The target was a DUF4387 domain-containing protein from the Terrabacteria group.

Target sequence: MNTIEQTVKYIRSKNAGPFWLTIDAFCNSAEDTRKVADAFEREREFIAHTYKVKPEDILVFCLNDIQVAKVSFPRVPIEGSRDERDMHGGQQYVSLLDILC

Starting nanobody, numbered sequentially rather than by an antibody scheme: QVQLVESGGGLVQAGGSLRLSCAASGSILRILSAGWYRQAPGKERELVAAISDYNRTAYADSVKGRFTISRDNAKNTVYLQMNSLKPEDTAVYYCNFVVLQIIGGGIDMIEYWGKGTPVTVSS

Predicted complex (target, then binder):
Amino acid sequence: MNTIEQTVKYIRSKNAGPFWLTIDAFCNSAEDTRKVADAFEREREFIAHTYKVKPEDILVFCLNDIQVAKVSFPRVPIEGSRDERDMHGGQQYVSLLDILC
Amino acid sequence: QVQLVESGGGLVQAGGSLRLSCAASGSILRILSAGWYRQAPGKERELVAAISDYNRTAYADSVKGRFTISRDNAKNTVYLQMNSLKPEDTAVYYCNFVVLQIIGGGIDMIEYWGKGTPVTVSS
């Protein structure tokens, strides 16, 4: 068994508009893409606790054609212009790197 | 694939109003959020207003009380009513959609941007 960090080619997180955060895991094969997406589903409760969201609000995507597994969840909207898109969203994937696939 | 078409921009005197529209074309399973950002020359793009699929809204502090976001889900369209316009509202306004879409053999969450519509507020 490998960690997500050992399995993926590249992983990033970013805001999707002001209400969602998405974490993209770019994989080396469709098989690895499925393994990572399945790990996101298996670890739904862990992800929910880590990011302080309800487990049922987490969306998992398995995009075999482009070899990307995604997990997305709501973020607390930041009212005002100060923090509409920032680096905090860009580093949120770090908490997921040790998940076993 | 989704295309976004903005309309309603232009030149207006300070104190005036404009209504921006942004229509999304293409097959969309669900709109998770829709909204507007703006960028003035030499400045970073900033959120103006957005609305989610659970009816939460977000507004920049500089536009609260003057701008109102709304949507028409039947037309896949978001509107920005801009009242009491000021010269500092001058910018290119970009609509933004985050959607669920069926692509190939799966569902994806995809962010789309419009090409932008200029708004100029003269004093």
């Amino acid at each position: 068994m490998n960690t997500i960090e050992q399995t993926v080619k590249y992983i990033r997180s970013k805001n999707a508009g002001p209400f969602w955060l998405t974490i993209d895991a770019f994989c080396n094969s469709a098989e690895d893409t499925r393994k990572v997406a399945d790990a996101f589903e298996r670890e739904r409760e862990f992800i929910a606790h880590t990011y302080k969201v309800k487990p049922e609000d987490i969306l998992v995507f398995c995009l075999n054609d482009i070899q990307v597994a995604k997990v997305s969840f709501p973020r607390v909207p930041i009212e005002g212009s100060r923090d509409e898109r920032d680096m905090h969203g860009g580093q949120q994937y770090v908490s997921l790197l040790d998940i076993l696939c | 694939q989704v295309q976004l078409v903005e309309s309603g921009g232009g030149l207006v005197q300070a104190g005036g109003s404009l209504r921006l529209s942004c229509a999304a074309s293409g097959s969309i399973l669900r709109i998770l959020s829709a909204g507007w950002y703006r960028q003035a020359p030499g400045k970073e793009r900033e959120l103006v207003a957005a609305i989610s699929d659970y009816n939460r809204t977000a507004y920049a502090d500089s536009v609260k009380g003057r701008f109102t976001i709304s949507r028409d889900n039947a037309k896949n369209t978001v509107y920005l009513q801009m009242n009491s316009l000021k010269p500092e509202d001058t910018a290119v306004y970009y609509c933004n959609f985050v959607v669920l879409q069926i692509i190939g053999g799966g569902i994806d969450m995809i962010e789309y941007w419009g090409k932008g519509t200029p708004v100029t507020v003269s004093s």

All structures and binding effects described here were computed, and none was measured.

The first variant combined S33T in CDR1 with G104S in CDR3. Ser33 had rested against the target's Phe19, and Gly104 had only grazed its Asp65. By the model's reckoning, this variant was a weaker binder than the starting design, which remained the running best. Thr33 reached target Pro18 as well as Phe19 and hydrogen-bonded to Trp20, while Ser104 hydrogen-bonded to target Asp65. These added contacts did not explain the decline.

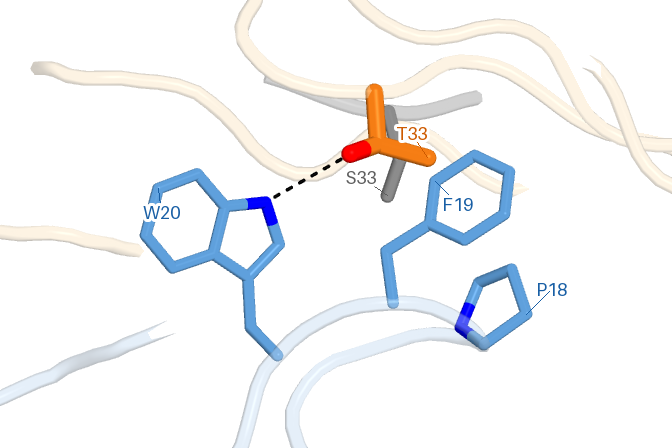
S33T beside target Pro18, Phe19 and Trp20, with the old side chain gray, the new one orange and the target's residues blue. Here and below, any dashes link polar atoms that lie close in one sampled model; the description keeps to bonds found in a majority of the models.

Next came T57L in CDR2 and M109L in CDR3. Thr57 had brushed target Phe19 and Glu79, and Met109 had lain against target Trp20, Phe61 and Ser72. Once these substitutions were made, the predicted interaction was strengthened, and both were carried forward. Leu57 still only skimmed Phe19. Leu109 kept Trp20 and Phe61, gave up Ser72 and formed a backbone hydrogen bond to target Lys70. The binder's Glu111 also settled against target Ala16, although its Lys64 lost a salt bridge to Glu79. The less flexible leucine may have seated CDR3 better, but neither substitution was tested alone.

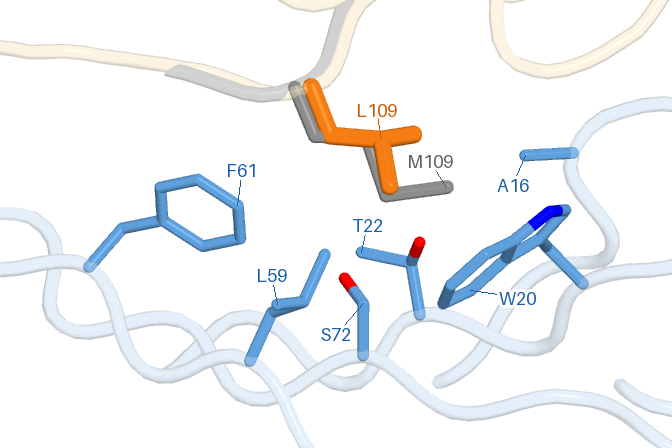
M109L among target Ala16, Trp20, Thr22, Leu59, Phe61 and Ser72.

S52N and Y54K were both in CDR2, where Ser52 had contacted target Phe19 and Tyr54 had no consistent partner. Predicted affinity went up, and this variant became the running best. Asn52 stayed against Phe19, and Lys54 came just within reach of target Asp57. A positive charge near that carboxylate plausibly helped, though the contact was faint and Asn52 may have contributed too.

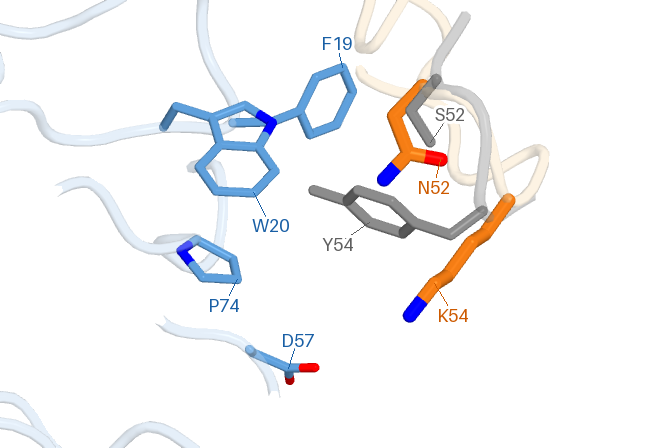
S52N and Y54K with target Phe19, Trp20, Asp57 and Pro74.

Another CDR2 variant paired A50T with L57M. Ala50 had nestled against target Pro18 and Phe19, while Leu57 lay at the edge of Phe19. Introduced into the binder, the pair gave a severely compromised computed affinity and was dropped. The pose shifted, leaving Thr50 in faint contact with Phe19 and Met57 without a partner. The binder's Ser33 and Asn52 lost their packing with Phe19, and its Leu47 left Pro18. New contacts with target Trp20, Glu56 and Leu59 did not compensate. Branched threonine was probably too large for the alanine's space.

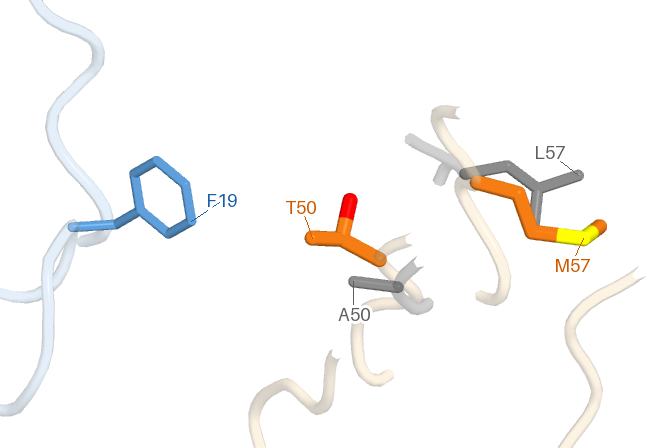
A50T and L57M near target Phe19, with the old binder laid onto the new pose.

N96F and L100R altered CDR3. Asn96 had lightly touched target Gly17, and Leu100 had leaned on target Phe61. After these substitutions, the binder was expected to bind much more loosely, so neither was kept. Phe96 pressed against target Gly17 and Pro18, and Arg100 lay against Leu59 instead of Phe61. Trading a hydrophobic contact for a charge on this nonpolar surface was a likely cost, although the new ring may also have crowded the target loop.

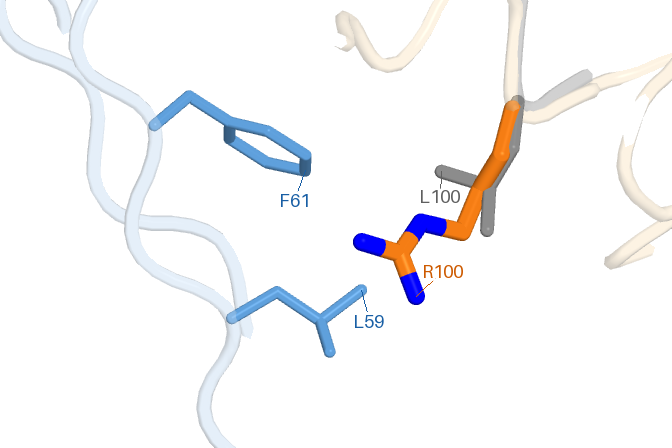
L100R beside target Leu59 and Phe61.

L32H in CDR1 was tried with R56I and A58F in CDR2. On the target, Leu32 had contacted Trp20, Arg56 had lain along Phe19, and Ala58 had sat against Phe19 and Pro77. In the model, the combination seemed strongly unfavorable to binding, and it was discarded. His32 and Ile56 retained only glancing contact with their partners, and Phe58 merely grazed target Ile78. Packing had loosened at every substituted site, perhaps because a phenyl ring could not fit where a methyl group had been.

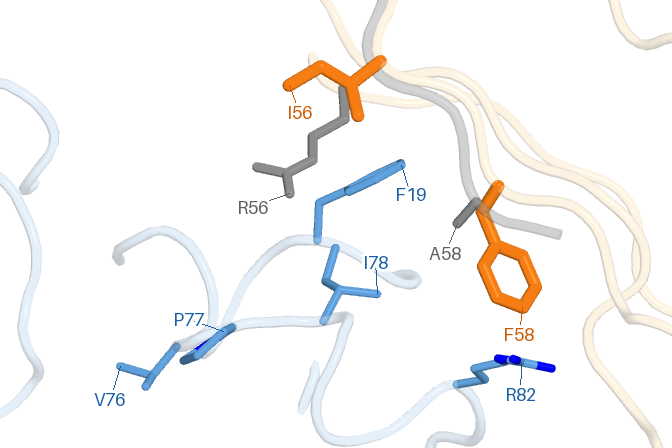
A58F and R56I with target Phe19, Val76, Pro77, Ile78 and Arg82.

R56I appeared again, now with A58L and L100S. Arg56 and Ala58 had both bordered target Phe19, with Ala58 also meeting Pro77, and Leu100 had covered target Phe61. The model rated this variant a far weaker binder than the running best, which stood. Ile56 and Leu58 both contacted Phe19, and Leu58 exchanged Pro77 for Pro18, but Ser100 had no lasting contact. Small, polar serine probably left Phe61 poorly covered, though the CDR2 substitutions could have shared the blame.

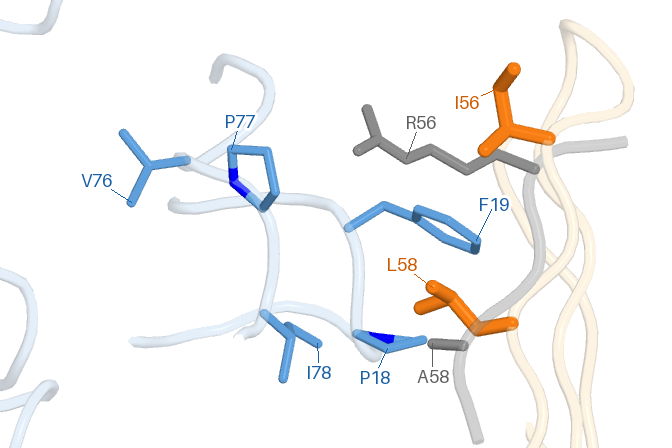
A58L and R56I with target Pro18, Phe19, Val76, Pro77 and Ile78.

L32E and R56Y replaced the leucine against target Trp20 and the arginine against target Phe19. With both in place, the modelled interaction was badly undermined, and the variant was set aside. Glu32 hardly reached Trp20, whereas Tyr56 met both Phe19 and Ile78, and the binder's Asp108 lay closer against target Lys70. A carboxylate was presumably a poor replacement for leucine beside the indole ring. However, every variant lacking Arg56 had fared badly, so its loss may also have mattered.

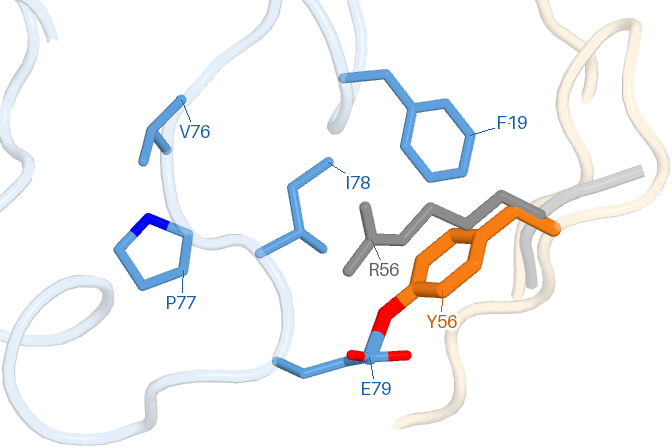
R56Y with target Phe19, Val76, Pro77, Ile78 and Glu79.

The next variant carried L57N, V98I and L100V. Leu57 had skimmed target Phe19, while in CDR3 Val98 had contacted target Ala16 and Leu100 target Phe61. Predicted affinity went down, and the running best was unchanged. Each new residue kept its predecessor's contact, but packing was lost between binder Arg56 and target Phe19, Leu109 and target Trp20, and Glu111 and target Ala16. The binder's Leu32 gained target Leu59. The larger Ile98 may have nudged its neighbors away, though its effect was not isolated.

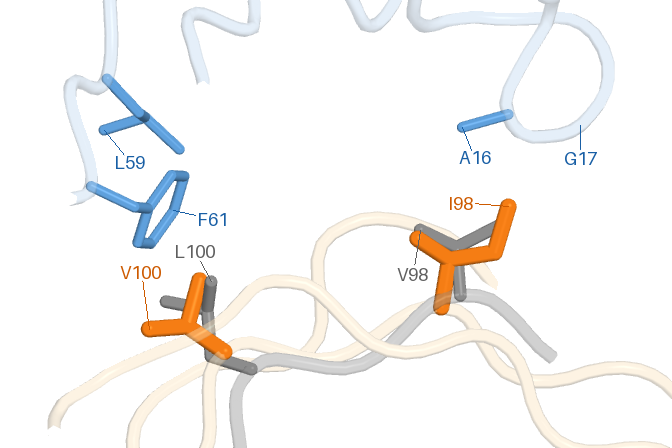
V98I and L100V with target Ala16, Gly17, Leu59 and Phe61.

L100V was then combined with G106N and I107S, all in CDR3. Leu100 and Ile107 had both rested on target Phe61, and Gly106 had made no stable contact. Together these substitutions gave an improved computed affinity, and all were carried forward. Val100 and Ser107 both stayed on Phe61, and Asn106 added packing against target Leu63. A side chain in place of glycine may have extended the interface and steadied the loop. Valine was evidently acceptable at position 100, which suggested that the preceding decline came from L57N or V98I.

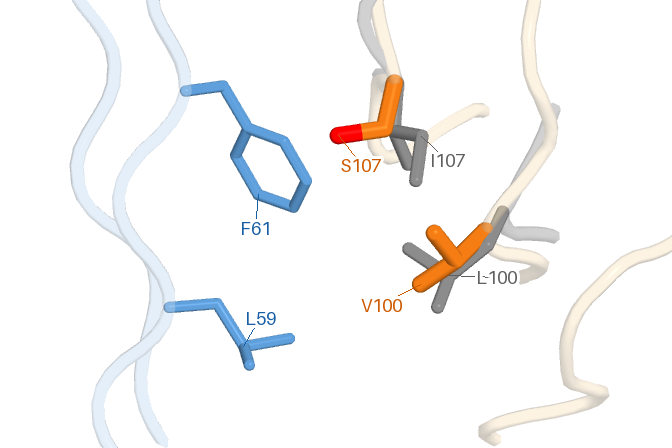
L100V and I107S beside target Leu59 and Phe61.

L57F and D108F introduced aromatic rings into CDR2 and CDR3. Leu57 had grazed target Phe19, and Asp108 had lain against target Leu63 while forming a salt bridge with Lys70. After these substitutions, the binder was predicted to bind far more loosely, and both were dropped. Phe57 made no closer contact than leucine had. Phe108 kept Leu63 but could not pair with Lys70, and the backbone hydrogen bond from the binder's Leu109 to that lysine also disappeared. The aspartate had probably anchored this stretch of CDR3.

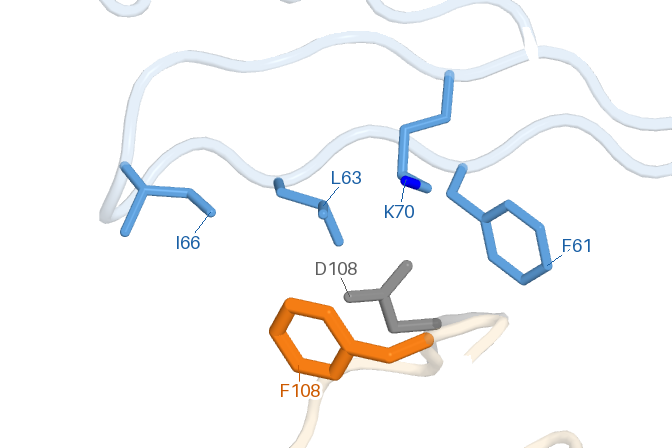
D108F with target Phe61, Leu63, Ile66 and Lys70.

In CDR1, R30T was paired with S33N. Arg30 had brushed target Leu59, and Ser33 had sat against target Phe19. The pair appeared highly unfavorable to predicted binding and was not retained. Thr30 lost touch with the target, while Asn33 still met Phe19. Such modest contact changes did not account for so large a drop. Since Thr33 had also appeared in a weaker variant, position 33 may have had little room for anything larger than serine.

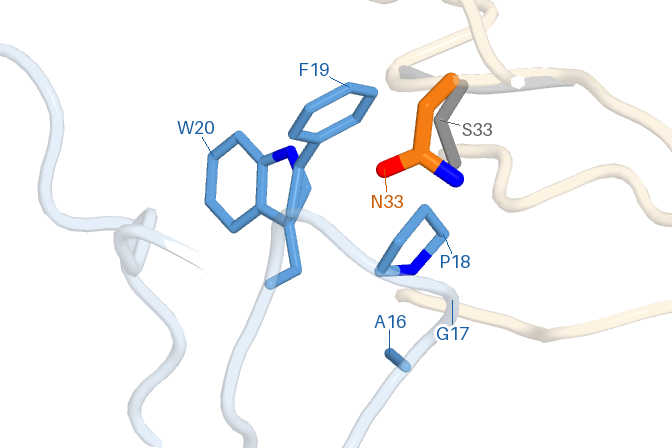
S33N with target Ala16, Gly17, Pro18, Phe19 and Trp20.

L57V and Y59F in CDR2 were tried with D108L. The binder's Leu57 and Tyr59 had lightly touched target Phe19 and Glu79, respectively, and Asp108 had engaged target Leu63 and Lys70. By the model's estimate, this was a much weaker binder, so the running best stayed. Val57 still skimmed Phe19, and Phe59 had no partner. Leu108 kept Leu63, but the salt bridge was gone, as were the binder's Leu109 hydrogen bond to Lys70 and its Val100 contact with Phe61. The recurring damage around Lys70 pointed to a need for negative charge at position 108.

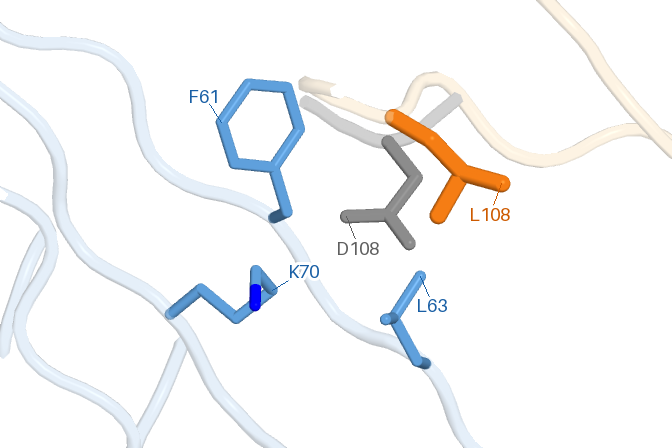
D108L with target Phe61, Leu63 and Lys70.

L32R and S33G changed adjacent CDR1 residues. Leu32 had lain against target Trp20 and Leu59, and Ser33 against target Phe19. Once both were replaced, the predicted interaction was greatly undermined, and the variant was discarded. Arg32 kept both partners and added a backbone hydrogen bond to Trp20, while Gly33 lost contact with the target. Possible costs were a charge on a hydrophobic patch, the missing Phe19 contact and a more flexible loop. Histidine, glutamate and arginine at position 32 had each accompanied a large decline, though always alongside other substitutions.

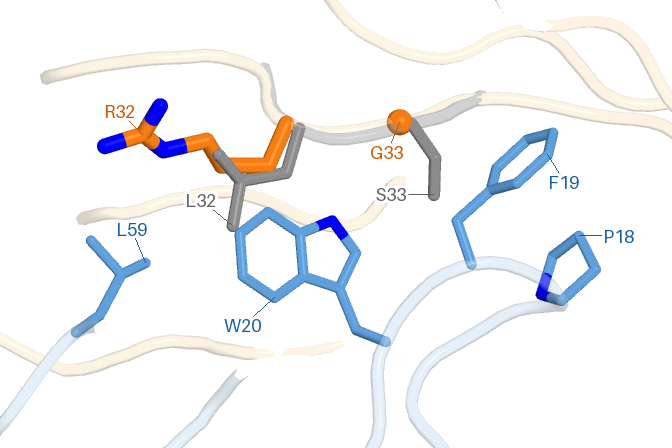
L32R and S33G with target Pro18, Phe19, Trp20 and Leu59.

N106K and L109G followed in CDR3. Asn106 had contacted target Leu63, and Leu109 had bridged target Trp20 and Phe61 while its backbone bonded to Lys70. Computed affinity fell, and neither substitution was kept. Lys106 left Leu63 and only brushed target Cys62, Asn64 and Asp65. Gly109 preserved the backbone hydrogen bond but had no side chain to lay against the aromatic rings. The lost packing at both sites was the likely cause.

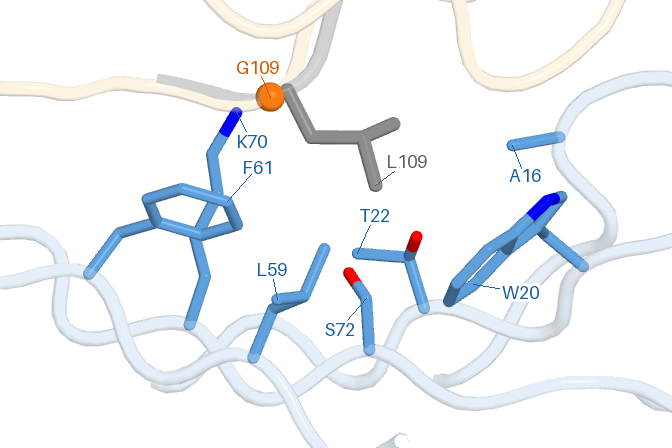
L109G with target Ala16, Trp20, Thr22, Leu59, Phe61, Lys70 and Ser72.

N106R was combined with D108F. Both original residues had touched target Leu63, and Asp108 had also paired with target Lys70. Introduced into the binder, these substitutions gave a heavily compromised predicted affinity and were dropped. Arg106 formed a salt bridge with target Asp65 and a hydrogen bond to the backbone of Cys62, and Phe108 stayed on Leu63. Yet the Lys70 salt bridge was lost, the binder's Leu109 again lost its hydrogen bond, and its Val100 left Phe61. An ion pair elsewhere apparently could not replace the one made by Asp108.

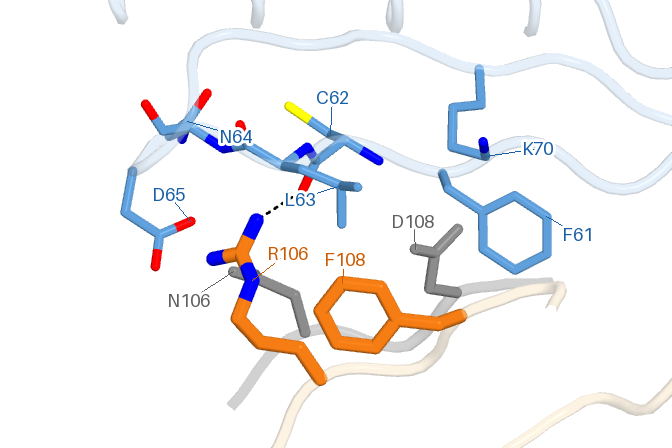
N106R and D108F with target Phe61, Cys62, Leu63, Asn64, Asp65 and Lys70.

R30S and A50G shortened side chains in CDR1 and CDR2. Arg30 had grazed target Leu59, and Ala50 had fitted against target Pro18 and Phe19. After these substitutions, the model suggested that the binder would bind about as before, and the running best was retained. Ser30 made no contact, and Gly50 touched Pro18 and Phe19 only lightly. Position 50 thus seemed to tolerate shrinking better than growth. Arg30 appeared dispensable, which made S33N the likelier cause of the earlier drop with R30T.

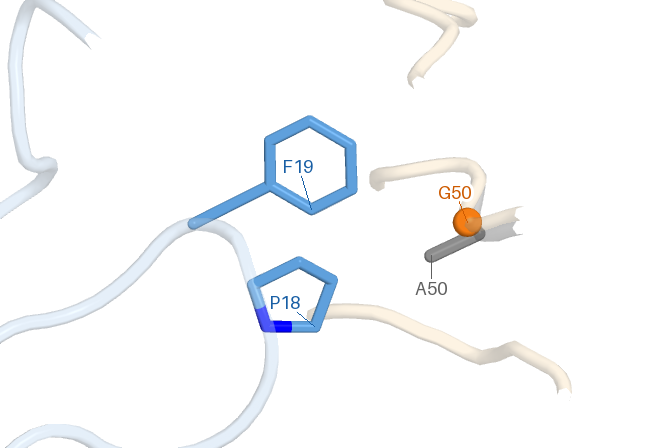
A50G beside target Pro18 and Phe19.

The best design overall carried S52N, Y54K, T57L, L100V, G106N, I107S and M109L. It was predicted to bind far better than the starting nanobody, with a confidently modelled interface. In that model, the binder's Lys54 formed a salt bridge with target Asp57, and its Lys64 was again paired with target Glu79.

Its sequence was: QVQLVESGGGLVQAGGSLRLSCAASGSILRILSAGWYRQAPGKERELVAAINDKNRLAYADSVKGRFTISRDNAKNTVYLQMNSLKPEDTAVYYCNFVVVQIIGGNSDLIEYWGKGTPVTVSS

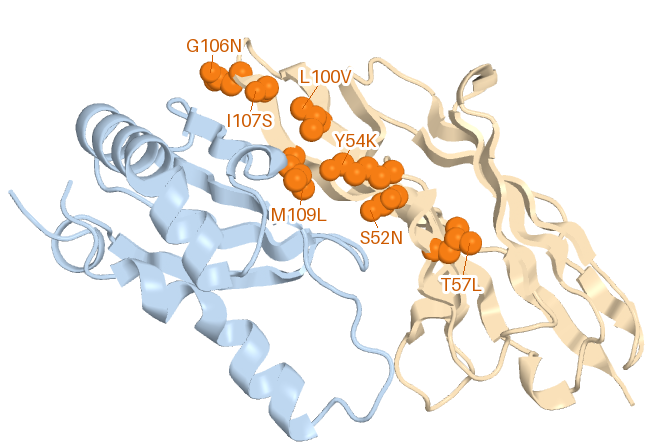
The whole final complex, with the target pale blue, the binder pale orange and the side chains that differ from the start as orange spheres.

Overall, the predictions favored a close fit around the target's Pro18 and Phe19, with serine at binder position 33, alanine or glycine at 50 and alanine at 58, supported by Leu47, Asn52 and Arg56. The target's hydrophobic Trp20, Leu59 and Phe61 were best served by aliphatic side chains: leucine at binder positions 32 and 109, and valine or leucine at 100. The binder's Val98 and Glu111 met target Ala16, with Glu111 also bonding to the Gly17 backbone, and its Asn106 reached target Leu63. Among charges, the clearest preference was for aspartate at 108 opposite target Lys70, with weaker evidence for lysine at 54 near target Asp57.

The predictions argued against enlarging binder positions 33, 50 or 58, placing polar or charged side chains at 32 or 100, removing the side chain at 33 or 109, and making 108 hydrophobic. Because substitutions were always made in groups, these preferences remained inferences, and extra hydrogen bonds or salt bridges did not by themselves improve predicted binding.